The nanobody in this design covers a helix on S-adenosylmethionine decarboxylase proenzyme from the Microgenomates group, along with the edge of a neighboring strand. The surface mixes hydrophobic side chains with charged ones, mostly lysines. All structures and outcomes here are computed by a model, and none is measured in an experiment.

Target sequence: MKGFGLHLTLDGYGDRQDLLADSKLVREVLNSLPNLLQMRKILEPKVLWYDGGEKPEDRGVSGFVMIAESHIAIHTFSQKNFLTADIYSCKWFDAEKAIVYFKKAFGLKKIETEISQRGLQFPRT

Starting nanobody: QVQLQESGGGLVQAGGSLRLSCAASGTILSRHSSGWYRQAPGKERELVASIFSDGYTLYADSVKGRFTISRDNAKNTVYLQMNSLKPEDTAVYYCAVLLLEYGRTARVTEYWGQGTQVTVSS

In silico complex, binder last:
Amino acid sequence: MKGFGLHLTLDGYGDRQDLLADSKLVREVLNSLPNLLQMRKILEPKVLWYDGGEKPEDRGVSGFVMIAESHIAIHTFSQKNFLTADIYSCKWFDAEKAIVYFKKAFGLKKIETEISQRGLQFPRT
Amino acid sequence: QVQLQESGGGLVQAGGSLRLSCAASGTILSRHSSGWYRQAPGKERELVASIFSDGYTLYADSVKGRFTISRDNAKNTVYLQMNSLKPEDTAVYYCAVLLLEYGRTARVTEYWGQGTQVTVSS
């Protein structure tokens, strides 16, 4: 890994609004995915239902978990058949596994992903 | 060039079994995520099963307990054992591999076979 950290961003589309609105599912993913990627949680996942405020169509579940090497975050927009998520880590992780896990967990039909290396000038000497 | 060739499809009666094979060239399957997807007429392609570089497997809920994915690293081939087949399993089955490719930016690229037809009669 060239930089300080590896950053996976994922934007997913699927019609399983029941899964996208399921706070327990989001918590389960945040509990399980770190272990599958050989990461250690340092806090319990924080998961909240967001009612959309003045825009009810933006309702969904937001959650994150701190890991020793950084974080995993998930935000769903159940009325819009959409979720956005990211994994940042200063250690290498299996991005292919993460992507397939997200697709299966939320019944996603289409995804957009990017993987970037961050902190390219991080001092290693 | 990554190439994926599926085989083993066919016509089978409900309750029967089939084993699909996907032979790969141009990549080493044990280093990547690979698996099986299916597409029934008029429906979107869906994940059936995946196997990862560390051997961990994932299954669609609809096939758990009936289908088993495995990989033979010496033959660079991934298999799908399909038991207790149902008419709703009728679909074209595609082998797929996800590869992390480095270029100007790192990207995940999906490679697909041409598909093999599985038809389950009642």

Residues are numbered sequentially along each chain, not by an antibody scheme. Each mutant is built on and compared with the baseline, the best design so far.

## Aspartate at 58

What does L58D do in CDR2? Predicted affinity decreases. The binder's Leu58 rests against target Val100 and Tyr101, and the mutant has no reliable pose. A charge is probably a poor partner for this hydrophobic patch.

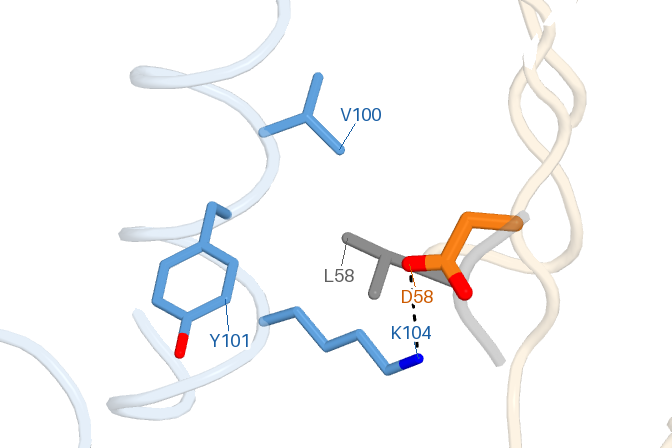
L58D near target Val100, Tyr101 and Lys104, with the old side chain gray, the new one orange and target residues blue. Each close-up shows one of several predicted models, with close polar atoms joined by dashes; the text goes by what most predictions agree on, which may be fewer bonds.

## Asparagine at 52

How does F52N, also in CDR2, fare? It underperforms in silico. The ring of Phe52 lies against target Lys97 and Val100. Asparagine offers much less nonpolar surface, which may be why the model cannot place this mutant with confidence.

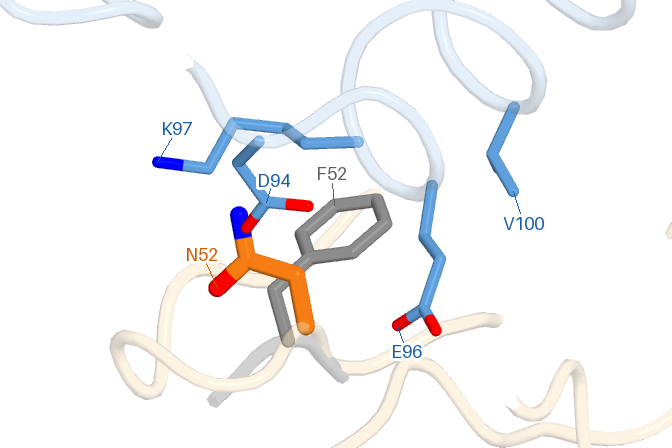
F52N, laid onto the baseline pose, near target Asp94, Glu96, Lys97 and Val100.

## Aspartate at 56

What about Y56D in the same loop? Predicted binding is reduced. Tyr56 leans on target Leu36, a contact that a short, charged side chain is unlikely to reproduce. The mutant's pose is uncertain.

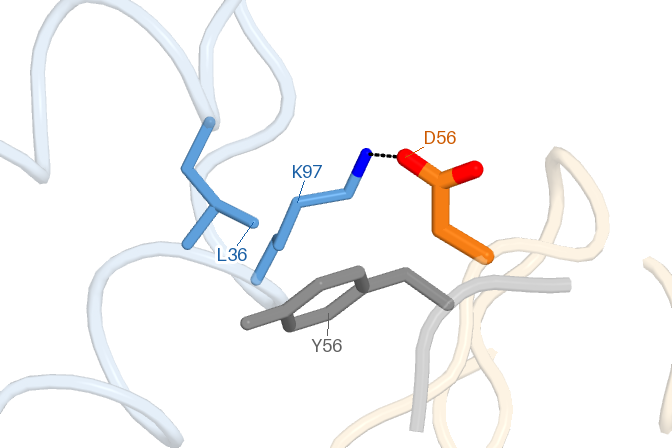
Y56D beside target Leu36 and Lys97.

## Asparagine at 54

What happens when D54N removes a CDR2 charge? The substitution is predicted to be deleterious. Asp54 forms a salt bridge with target Lys97, while the mutant finds no dependable pose. Since asparagine has nearly the same shape, the charge itself seems to matter.

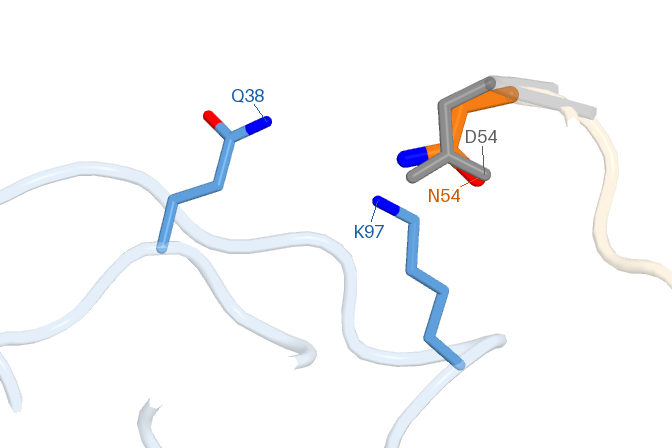
D54N beside target Gln38 and Lys97.

## Tryptophan at 56

How does a larger ring do in Y56W? The mutant is expected to be a weaker binder, and its placement is unclear. With aspartate and tryptophan both falling short, the contact with target Leu36 may depend on tyrosine's particular size and shape.

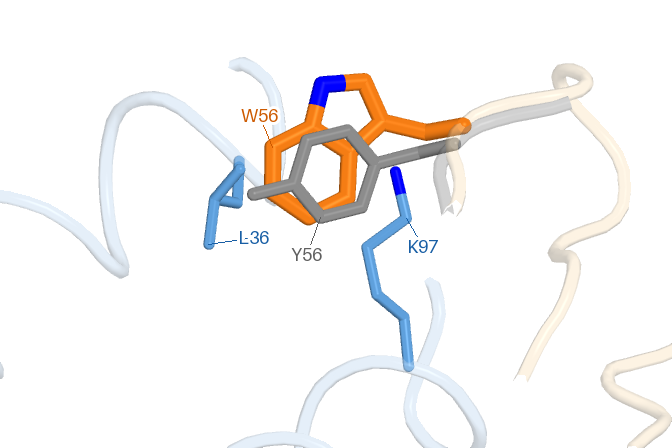
Y56W beside target Leu36 and Lys97.

## Asparagine at 33

What does S33N do in CDR1? Predicted affinity drops. Ser33 sits against target Glu96 and hydrogen-bonds to it through the binder's backbone. No convincing pose emerges with asparagine, whose extra bulk may crowd that close approach.

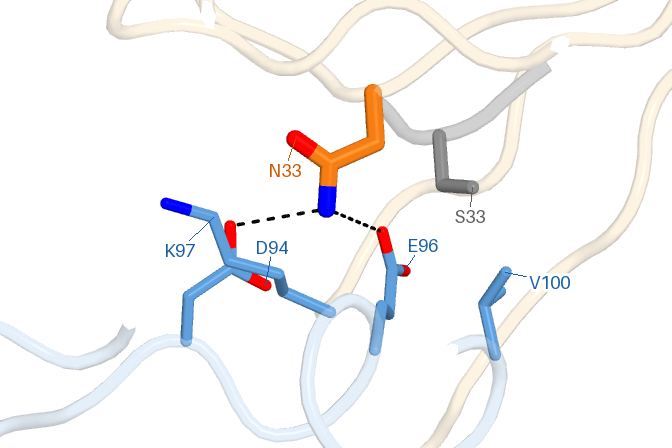
S33N near target Asp94, Glu96, Lys97 and Val100.

## Glutamine at 58

How does L58Q, polar but uncharged, compare? It also underperforms in silico, with no settled pose. Charge alone therefore cannot explain the results here: target Val100 and Tyr101 appear to prefer leucine's nonpolar surface.

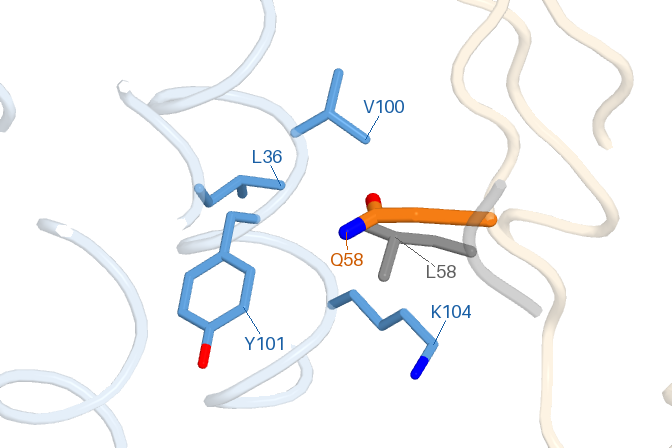
L58Q near target Leu36, Val100, Tyr101 and Lys104.

## Threonine at 100

What comes of L100T in CDR3? Predicted affinity increases. The binder's Leu100 makes a backbone hydrogen bond to target Glu96 and touches target Ile115. Threonine gives up the Ile115 contact, keeps the backbone bond and adds a side-chain hydrogen bond to Glu96. Holding the glutamate this way seems worth more than the lost packing. L100T joins the baseline.

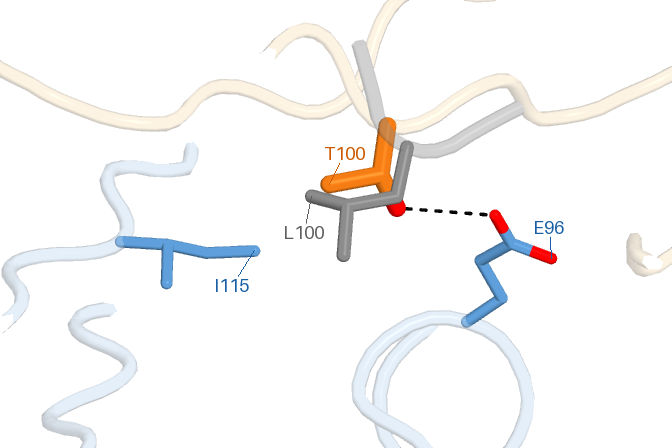
L100T beside target Glu96 and Ile115.

## Phenylalanine at 58

What does an aromatic ring do in L58F? Predicted binding is sharply reduced, and the model offers no trustworthy pose. Hydrophobicity is apparently not enough. Taken together, the three substitutions suggest that target Val100 and Tyr101 suit a nonpolar side chain of leucine's size and shape.

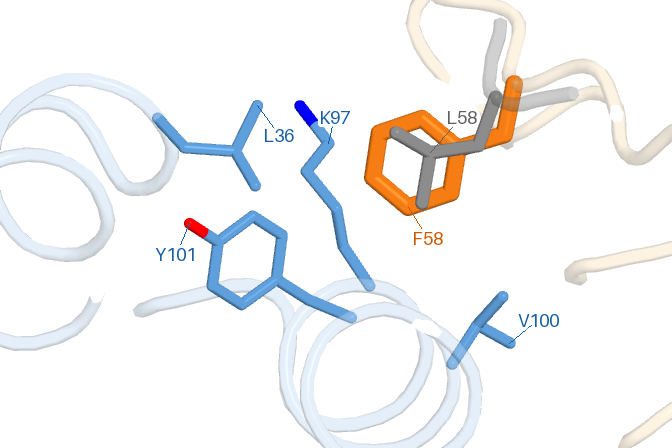
L58F near target Leu36, Lys97, Val100 and Tyr101.

## Histidine at 100

How does T100H compare with the threonine? It is expected to be a weaker binder. Histidine hydrogen-bonds to target Glu96 and touches both Glu96 and Ile115, but the backbone bond to Glu96 disappears. Elsewhere, the binder's Tyr102 gains contact with target Trp92 and a hydrogen bond to the backbone of target Phe93. These additions do not seem to compensate for losing threonine's paired bonds, so Thr100 stays.

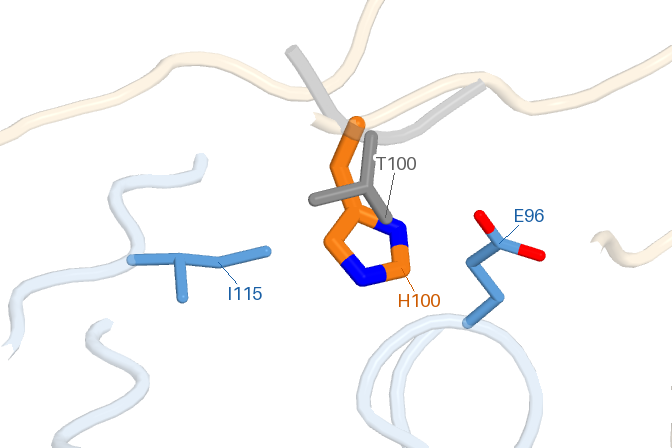
T100H beside target Glu96 and Ile115.

## Serine at 106

What does A106S change in CDR3? Predicted binding is improved. In the baseline, Ala106 touches target Ile115 and shares a backbone-to-backbone hydrogen bond with it. Serine keeps the touch, but the bond is absent from this model, so the contacts do not explain the gain. A106S is carried forward.

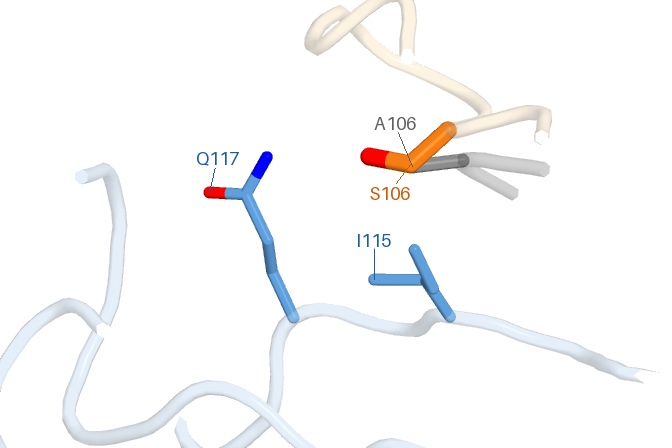
A106S beside target Ile115 and Gln117.

## Aspartate at 52

How does F52D, an acid near target Lys97, fare? Predicted affinity decreases steeply, and the binder's position becomes uncertain. Like asparagine, aspartate lacks the broad face that Phe52 presents to target Lys97 and Val100. Its charge may also be repelled by target Asp94 and Glu96 nearby.

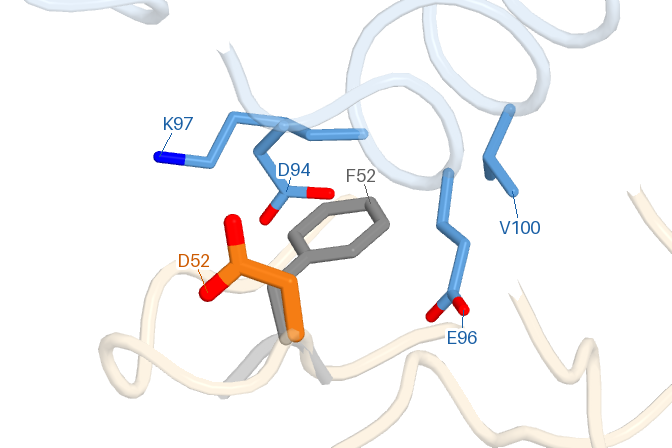
F52D, laid onto the baseline pose, near target Asp94, Glu96, Lys97 and Val100.

## Alanine at 33

What happens when S33A removes a hydroxyl? The mutant outperforms the baseline in silico. Alanine keeps both the backbone hydrogen bond and the close contact with target Glu96, so the contacts give no direct reason. Alongside the asparagine result, this suggests a tight spot suited to a small side chain, with no need for a polar group. S33A enters the baseline.

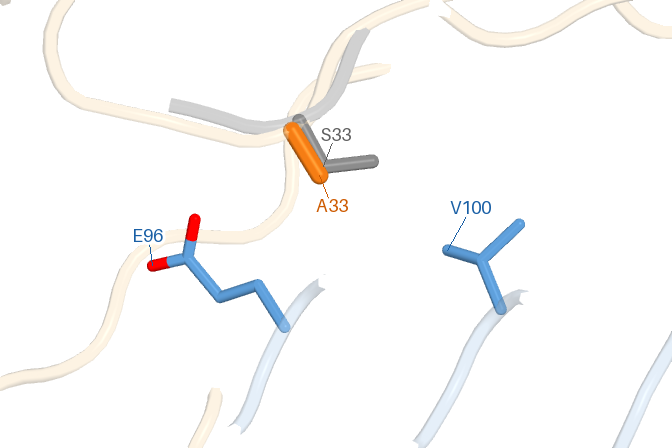
S33A beside target Glu96 and Val100.

## Arginine at 105

What does T105R do in CDR3? It is predicted to be roughly neutral. Thr105 has no consistent target contact, and arginine only grazes target Glu114 and Ile115. The binder's neighboring Arg104 gains a backbone-to-backbone hydrogen bond with target Gln117 and contact with target Leu120, without a clear net benefit. The baseline keeps Thr105.

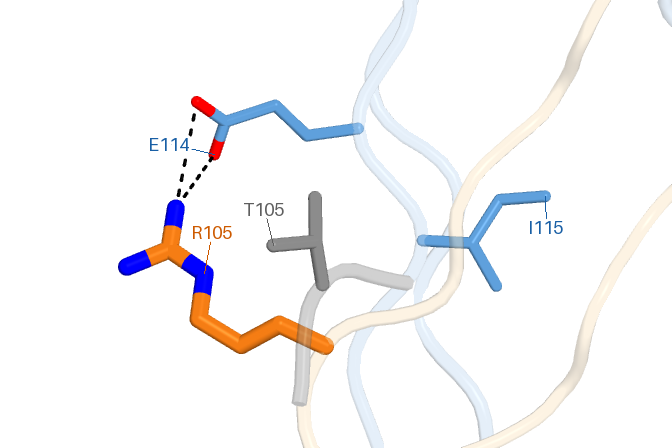
T105R near target Glu114 and Ile115, with the baseline binder laid onto the mutant's pose.

## Arginine at 54

What follows when D54R reverses a charge? The mutant is expected to be a much weaker binder and has no well-defined pose. A long, positive side chain replaces the salt-bridge partner of target Lys97. Repulsion would fit the pattern: removing the negative charge is unfavorable, and reversing it is strongly so.

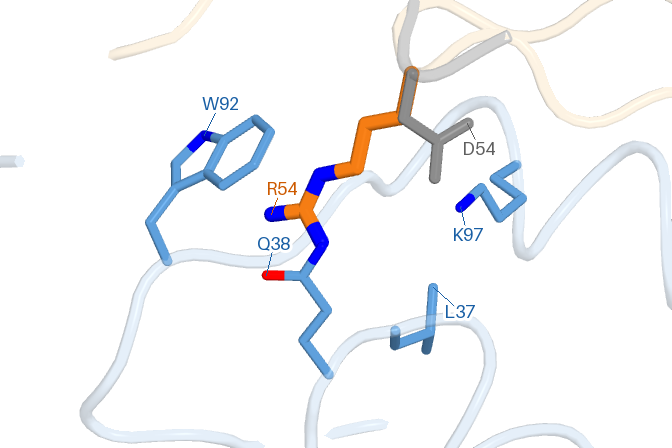
D54R, laid onto the baseline pose, near target Leu37, Gln38, Trp92 and Lys97.

## Phenylalanine at 59

Does Y59F in CDR2 make a difference? Predicted binding is essentially unchanged. Either ring only brushes target Lys104, so the hydroxyl probably contributes little to the interface. The baseline keeps Tyr59.

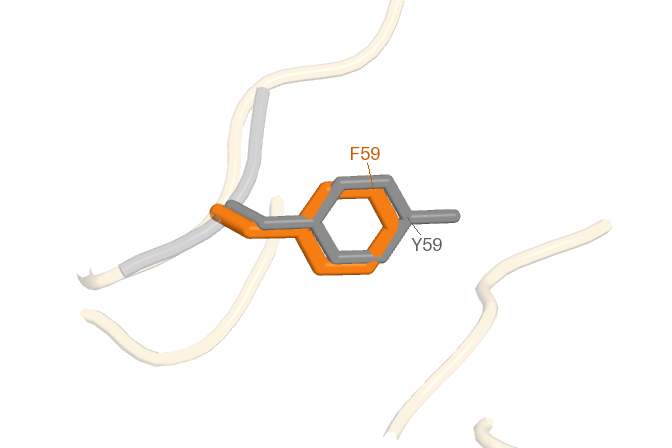
Y59F, with no target residue close enough to be drawn.

## What the target wants

The best design combines S33A, L100T and A106S. It has a confidently modelled interface and is predicted to bind far better than the starting nanobody.

Final nanobody: QVQLQESGGGLVQAGGSLRLSCAASGTILSRHASGWYRQAPGKERELVASIFSDGYTLYADSVKGRFTISRDNAKNTVYLQMNSLKPEDTAVYYCAVLLTEYGRTSRVTEYWGQGTQVTVSS

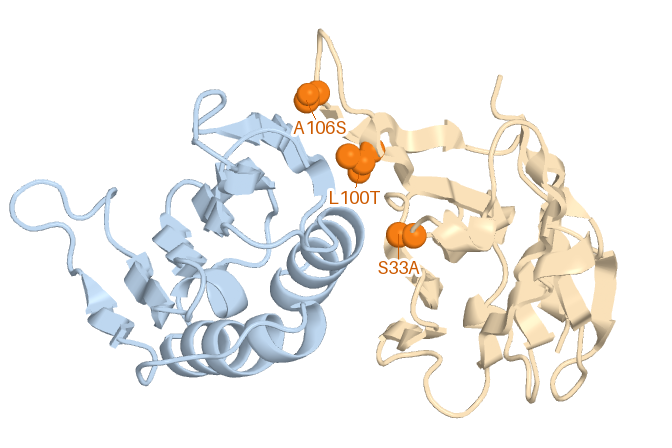
The final complex, with the target pale blue, the binder pale orange and the side chains that differ from the start as orange spheres.

The predictions favor a binder that surrounds target Glu96. The binder's His32, Ala33 and Thr100 all hydrogen-bond to it, and Leu98 lies alongside. Position 33 does best with a small side chain, and position 100 with threonine, which bonds through both backbone and side chain.

In CDR2, the predictions favor the original residues: Phe52 against target Lys97 and Val100, Tyr56 against Leu36, Leu58 against Val100 and Tyr101, and a negative charge at 54 to pair with Lys97.

Along the strand, they favor serine over alanine at 106, for unclear reasons. In the final model, Ser106 does make the backbone bond with target Ile115. The binder's Val108 covers target Ile99 and Ile115, while its Glu110 and Asp61 form salt bridges with target Lys103 and Lys104, respectively, though no mutant tests these three positions.

The changes to avoid, by these predictions, are small polar residues in place of the CDR2 hydrophobic contacts, bulkier rings at 56 or 58, asparagine at 33, histidine at 100, and loss or reversal of the charge at 54. The substitutions tried at peripheral positions 59 and 105 make little predicted difference.